A histidine in a loop of the target, a PTS EIIA type-2 domain-containing protein from Enterococcus, stands out as a polar ring beside a patch of leucine, isoleucine and methionine side chains. A 90-residue minibinder meets this patch with its first helix and fifth strand. All structures and binding effects described here are inferred by computation, not observed.

Target sequence: MLKDYVKEELVFLNLTISDRAELFKKLSTFFLDKGYVNEGFYDFIVEREENYPTGLDLETHTVAIPHGNPEFIKQSFISVVTLTQPIKMKKMENADEEIEVDLFFVLGLNDGMQHLQILKQVIGLIQQEEFVQAIKEAQTTEEVMEKINGMAVEK

Starting binder, the first baseline: GLYIDKEGDKIVIYFEDGSKVEEKAKDVKLKIEKEVDSPEETLMEIMLGLRRIYKGHKIDLTADVKLEEDEEGRKFIVEFEAKELDFKEL

Here is the predicted structure of the unmutated complex.
Amino acid sequence: MLKDYVKEELVFLNLTISDRAELFKKLSTFFLDKGYVNEGFYDFIVEREENYPTGLDLETHTVAIPHGNPEFIKQSFISVVTLTQPIKMKKMENADEEIEVDLFFVLGLNDGMQHLQILKQVIGLIQQEEFVQAIKEAQTTEEVMEKINGMAVEK
Amino acid sequence: GLYIDKEGDKIVIYFEDGSKVEEKAKDVKLKIEKEVDSPEETLMEIMLGLRRIYKGHKIDLTADVKLEEDEEGRKFIVEFEAKELDFKEL
Repeated sequence: MLKDYVKEELVFLNLTISDRAELFKKLSTFFLDKGYVNEGFYDFIVEREENYPTGLDLETHTVAIPHGNPEFIKQSFISVVTLTQPIKMKKMENADEEIEVDLFFVLGLNDGMQHLQILKQVIGLIQQEEFVQAIKEAQTTEEVMEKINGMAVEK
Repeated sequence: GLYIDKEGDKIVIYFEDGSKVEEKAKDVKLKIEKEVDSPEETLMEIMLGLRRIYKGHKIDLTADVKLEEDEEGRKFIVEFEAKELDFKEL
């Protein structure tokens, strides 16, 4: 279940970040310090996003779903991040285009089949405008966790 | 990545290896069975593409996803099912 992997300590609301390299570095440092990932996670997620961008323009909002490789994941997790100002991310459909993104679901899953099931659930949720709006309006990490825990399983 | 769109009365998927999958747009199920470089990317592109194609229709799109290993190798298998789709209006 998606809720089993969303960690409240990995919910970061209203961060001020200049670009995606700063975002990935700050997150990776925190994940490493908390024991969620091994050394090498930062380098991998930067390279993964460059080669397989996850920026999505869903018409009413934008989102990105950066994800790591199982070999760097010590504990499976989902990190939710909102930013005060959007940053540029490459568009999944066309890596030559960039879009401005202020909402991120960072996936670190150490089981490949579980990864696909969770990704399916995340894709379903991010297309629900009410869910996305609630996450972007949340003022506390507890509000995010309550919204996540209250959501139905992806259809 | 792959390319997915509606072409006439069919859903067509073109994979980077030159292979293609076609299903009638009015079918309830779309099954894909092939070896792919990135199952995650393949899943994302297909799910988002199908939701775009069926945008504005009353559907409940679900996916049943498997990774299977057999004597021929590792295969990405996904079955998409559209529930309550009005196929006559596609």

## Step 1: K24L

With K24L, the binder is predicted to hold the target about as tightly as the baseline does. Neither lysine nor leucine makes steady target contact from this spot on strand 3, and the swap is dropped.

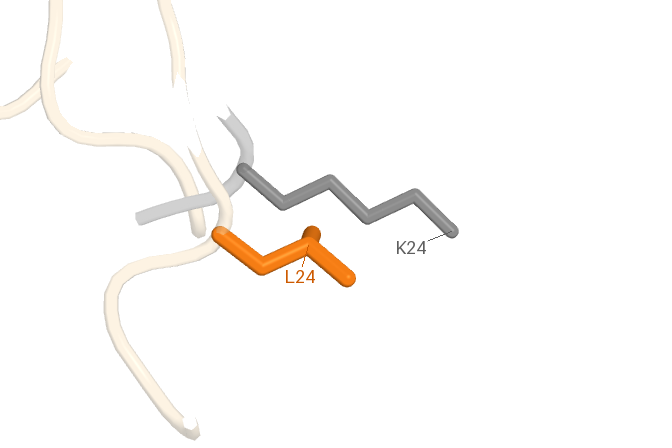
K24L, with the old side chain gray and the new one orange; target residues, blue in close-ups, are too distant to appear here. Dashes in these pictures mark polar contacts in a single prediction; the description keeps to bonds found in a majority of the models.

## Step 2: E7K+R51A

The computed effect of E7K+R51A is roughly null. Binder position 7, on strand 1, has no steady contact either way. On the helix, Arg51 rests against target Gln127, which alanine only grazes, so that contact appears dispensable. The baseline stays.

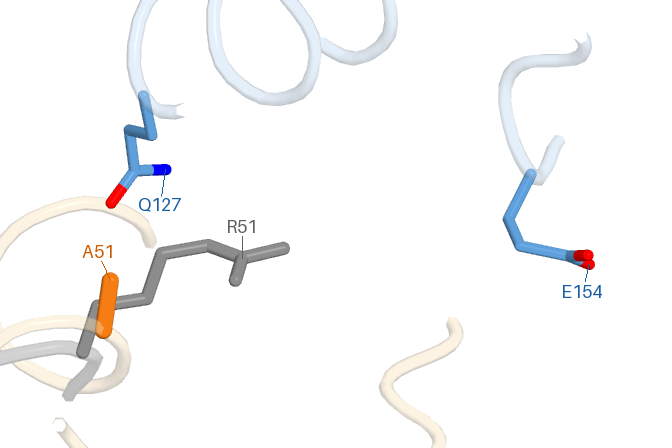
R51A beside target Gln127 and Glu154.

## Step 3: P39M+M47Y

The modelled interaction of the P39M+M47Y variant loses much of its strength. In the baseline helix, Pro39 lies against target Leu116, and Met47 against target Lys120 and Ile123. The variant cannot be placed reliably and is discarded. Proline may suit the start of the helix, or a rigid ring may fit poorly where methionine can bend, but the two causes cannot be separated.

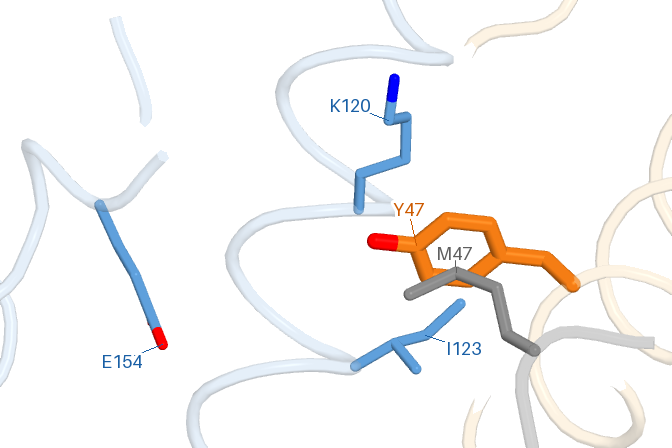
M47Y with target Lys120, Ile123 and Glu154.

## Step 4: P39Y+V65Q

The complex bearing P39Y+V65Q is expected to be far looser than the baseline. Binder Pro39 and Val65 both touch target Leu116, from helix and strand respectively. A bulky ring and a polar amide may spoil this nonpolar enclosure, though no dependable binding arrangement emerges to show how. Neither swap is kept.

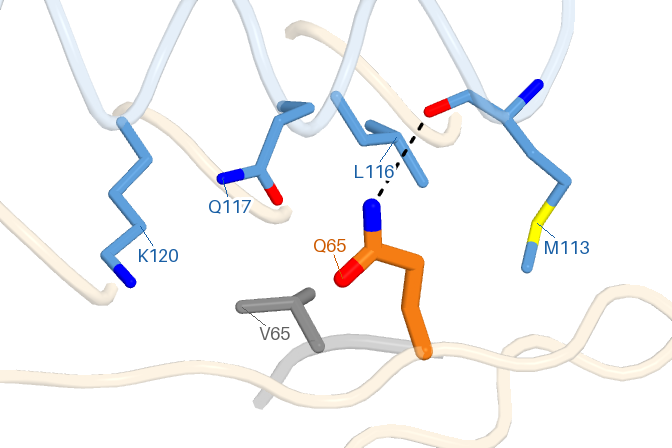
V65Q with target Met113, Leu116, Gln117 and Lys120.

## Step 5: T62Q+V65I

With T62Q+V65I, predicted binding is much like that of the baseline, which stays. On binder strand 5, position 62 has no steady partner before or after. Isoleucine at 65 retains target Leu116 and also reaches Lys120, suggesting room for a slightly larger aliphatic group.

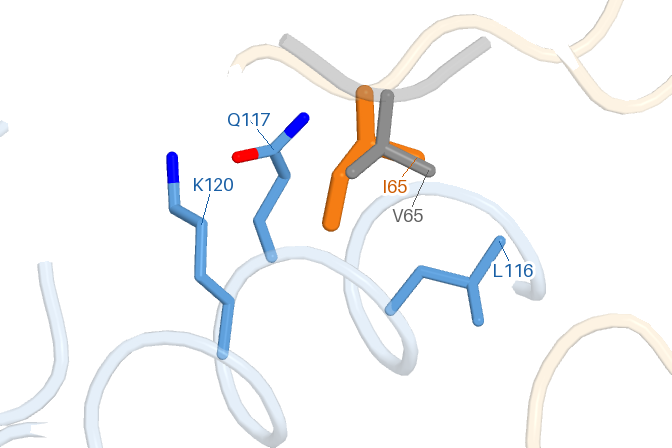
V65I with target Leu116, Gln117 and Lys120.

## Step 6: M44I

M44I has essentially no computed effect on binding. Binder Met44, in the helix, nestles among target Met92, Leu119 and Ile123. Isoleucine keeps these and adds target Leu56 and Ile65, while binder Leu48 picks up target Leu58. The hydrophobic patch seems to accept either shape, and methionine remains.

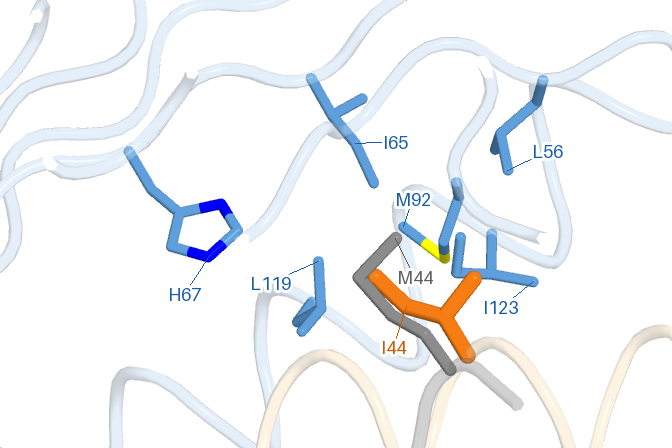
M44I among target Leu56, Ile65, His67, Met92, Leu119 and Ile123.

## Step 7: R51Q

The R51Q variant roughly keeps the baseline's predicted strength. Where the binder's arginine leans on target Gln127, glutamine forms a hydrogen bond to it. Such a bond may do little more than replace bonds to water. The swap is not adopted.

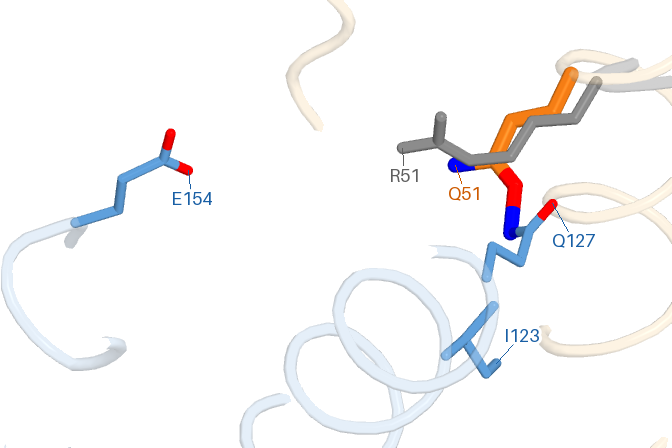
R51Q near target Ile123, Gln127 and Glu154.

## Step 8: L48S

The complex with L48S is predicted to be looser. Binder Leu48 reaches from the helix to target Leu56, Met92, Ile123 and Gln127. With serine, the binder's placement becomes uncertain, plausibly because a small hydroxyl group covers this largely nonpolar surface poorly. The baseline stands.

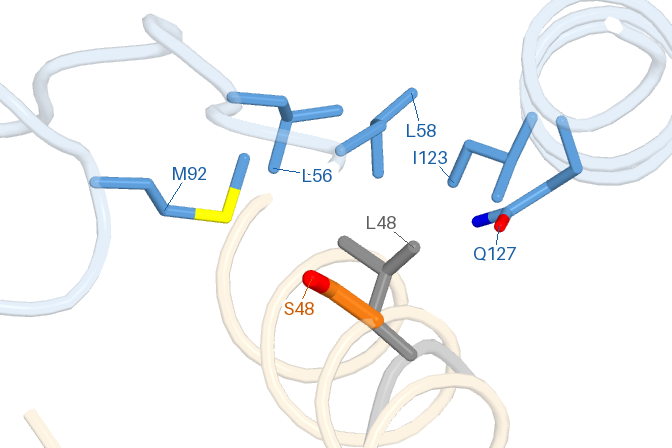
L48S with target Leu56, Leu58, Met92, Ile123 and Gln127.

## Step 9: E41Q+V78A

With E41Q+V78A, the binder is predicted to bind more tightly, and it becomes the baseline. Helix position 41 loses its charge but still lies against target Tyr52. Position 78, on binder strand 6, makes no steady target contact in either form. Elsewhere, binder Lys66 now meets target Met113. Charge removal or a small adjustment of the fold could contribute, but neither swap can be credited alone.

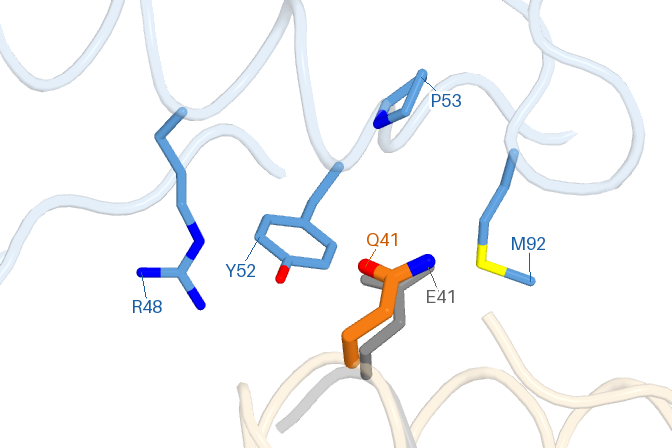
E41Q with target Arg48, Tyr52, Pro53 and Met92.

## Step 10: S38V+L67T

The modelled effect of S38V+L67T is about neutral, and the pair is set aside. In the binder loop before the helix, valine keeps serine's contact with target Tyr52 but cannot hydrogen-bond to target Arg48. On strand 5, threonine keeps target Leu116 and gives up Gly112. Binder Leu48 trades target Met92 for Gln127, and binder Arg52 loses its salt bridge to target Glu93. Neither lost polar link seems essential.

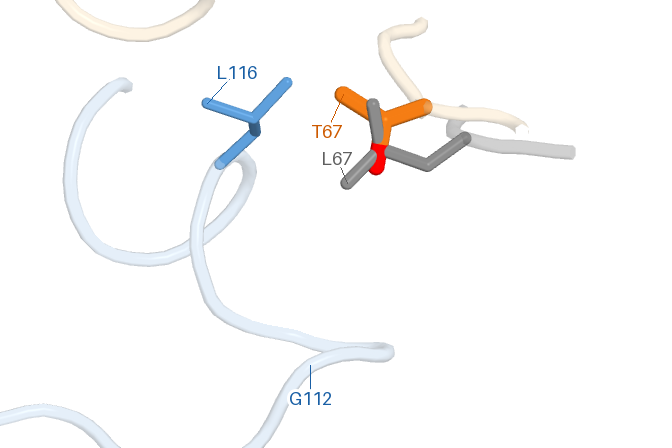
L67T beside target Gly112 and Leu116.

## Step 11: E35K+A63V

The E35K+A63V variant gains predicted strength and is the new baseline. Binder loop position 35 has no steady partner with either charge. On strand 5, valine, like alanine, touches target Lys120 and makes a backbone hydrogen bond to it. The bridge from binder Arg52 to target Glu93 disappears. These contacts do not explain the gain; valine's preference for strands and the altered charge are both possibilities.

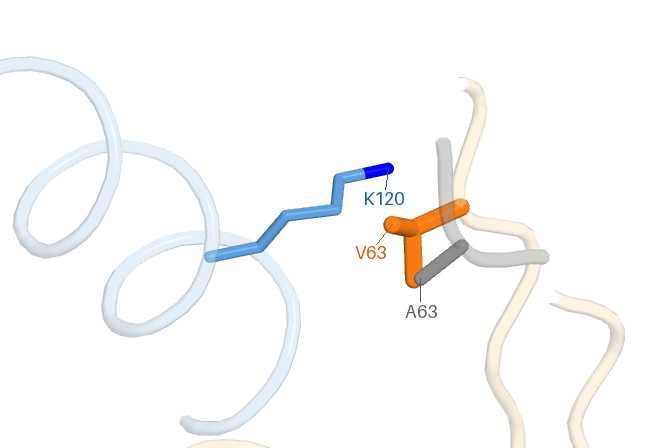
A63V beside target Lys120.

## Step 12: M44Y+L67V

The complex bearing M44Y+L67V is computed to be far looser, and both swaps are dropped. Binder Tyr44 keeps target Met92 and Ile123 but exchanges Leu119 for Leu56. Valine at 67 only brushes target Met113 and Leu116, the latter a steady partner of the leucine. Although binder Leu48 gains target Leu58, binder Ser38 and Glu40 lose hydrogen bonds to target Arg48 and His115, and binder Pro39 leaves Leu116. The ring may lever the start of the helix away, though the shorter strand residue could share the blame.

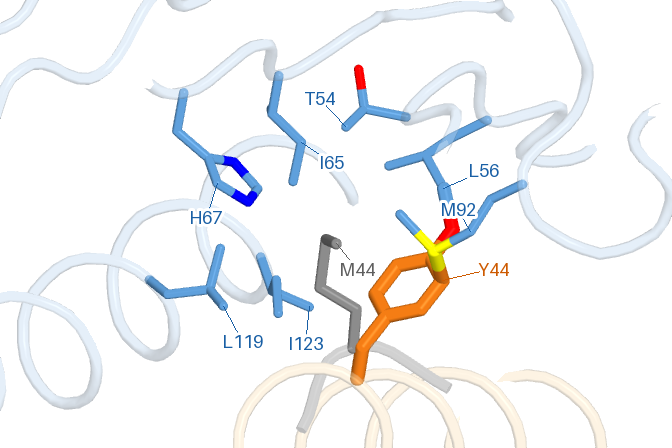
M44Y amid target residues including Leu56, Met92, Leu119 and Ile123.

## Step 13: L48V

With L48V, predicted binding is tighter, and the swap joins the baseline. Valine retains only target Leu56, giving up Met92, Ile123 and Gln127, and binder Glu40 loses its hydrogen bond to target His115. Lost contacts do not account for a gain. Perhaps a compact side chain seats the helix better while staying nonpolar, as serine does not.

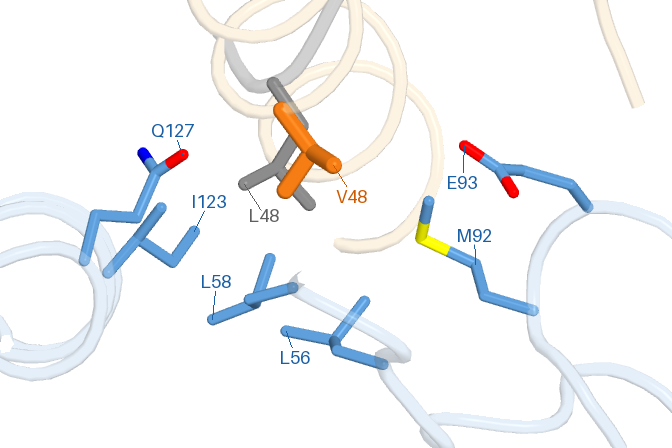
L48V with target Leu56, Leu58, Met92, Glu93, Ile123 and Gln127.

## Step 14: M44W+K66Y

The computed effect of M44W+K66Y is strongly unfavorable, so the baseline stays. Tryptophan keeps all of methionine's partners and adds target Leu56, Ile65 and His67. Tyrosine on strand 5 touches target Met113 as lysine does. However, binder Ser38 leaves target Tyr52, and binder Glu40 loses its salt bridge to target Arg48 and its contact with His67. An aromatic ring at 44 again accompanies losses near the helix start, suggesting crowding, although neither ring is tested alone.

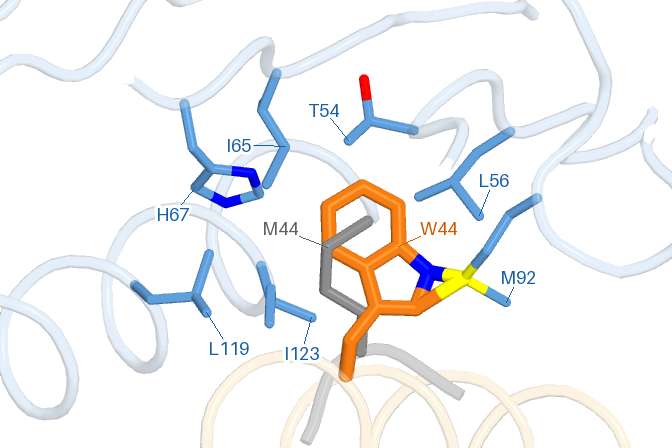
M44W among target Thr54, Leu56, Ile65, His67, Met92, Leu119 and Ile123.

## Step 15: S38E+V48E

The S38E+V48E variant keeps about the baseline's modelled strength and is not carried forward. Binder Glu38 retains target Tyr52 and adds a salt bridge to target Arg48. Binder Glu48 touches target Leu56 and Met92 but sits near the like charge of Glu93. Binder Met47 gains a backbone hydrogen bond to target Gln127, and binder Arg51 meets target Leu58 and pairs with Glu59. The new attractions may offset the repulsion.

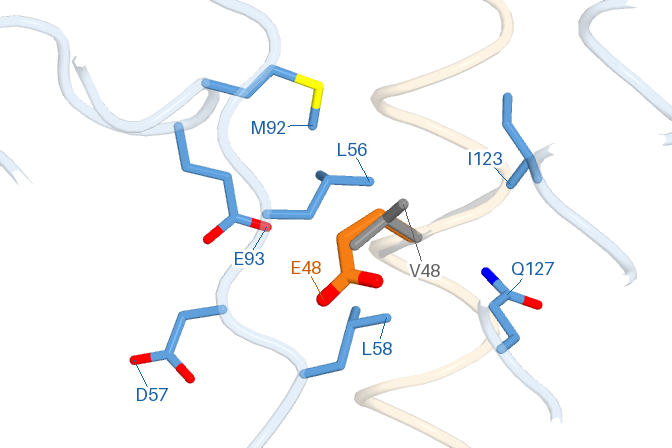
V48E amid target residues including Leu56, Leu58, Met92 and Glu93.

## Step 16: V48N

The complex with V48N is expected to be looser, and valine stays. Asparagine still touches target Leu56 and adds a hydrogen bond to Glu93, while binder Met44 gains target His67. The new bond probably fails to repay the cost of stripping water from an amide beside nonpolar surface.

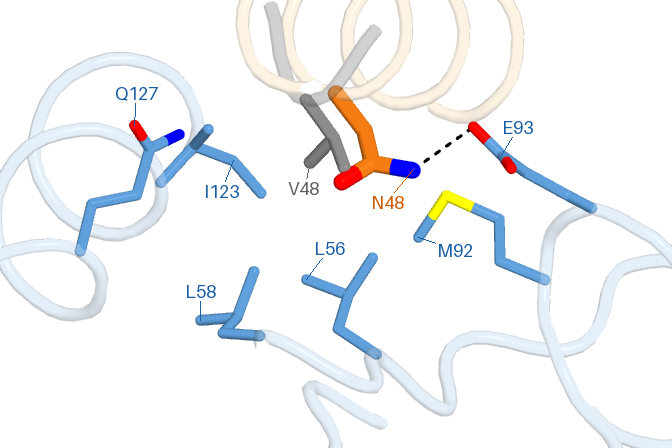
V48N with target Leu56, Leu58, Met92, Glu93, Ile123 and Gln127.

## The resulting design

The best design is the baseline from step 13. It carries E35K+E41Q+L48V+A63V+V78A and is predicted to bind far better than the start, with a confidently modelled interface.

Final sequence: GLYIDKEGDKIVIYFEDGSKVEEKAKDVKLKIEKKVDSPEQTLMEIMVGLRRIYKGHKIDLTVDVKLEEDEEGRKFIAEFEAKELDFKEL

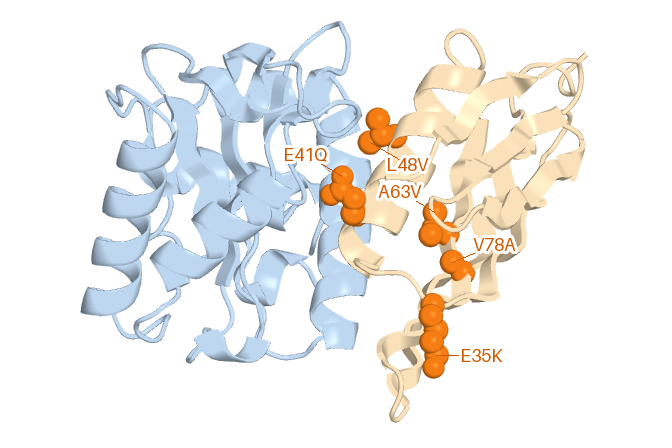
The final complex, with the target pale blue, the binder pale orange and side chains that differ from the start as orange spheres.

The predictions favor a helix with a nonpolar face of moderate bulk. Binder position 44 suits methionine or isoleucine against target Met92, Leu119 and Ile123, and binder Met47 covers target Lys120 and Ile123. At binder position 48, valine against target Leu56 does best; serine and asparagine are disfavored, while glutamate is tolerated alongside S38E.

Around target Leu116, the models favor binder Pro39, valine or isoleucine at 65, and Leu67, where threonine also passes. Binder Leu43 rests on target Leu119 and Lys120. Backbone hydrogen bonds tie binder Val63 and Val65 to target Lys120 and Gln117, and salt bridges join binder Glu40 and Lys55 to target Arg48 and Glu59. Binder positions 38 and 51 appear permissive.

E41Q+V78A and E35K+A63V are favored as pairs. The changes to avoid, though seen only in paired swaps, are aromatic rings at binder positions 44 and 47, large replacements for Pro39, and glutamine at 65. On this surface, extra contacts alone are a poor guide to predicted binding.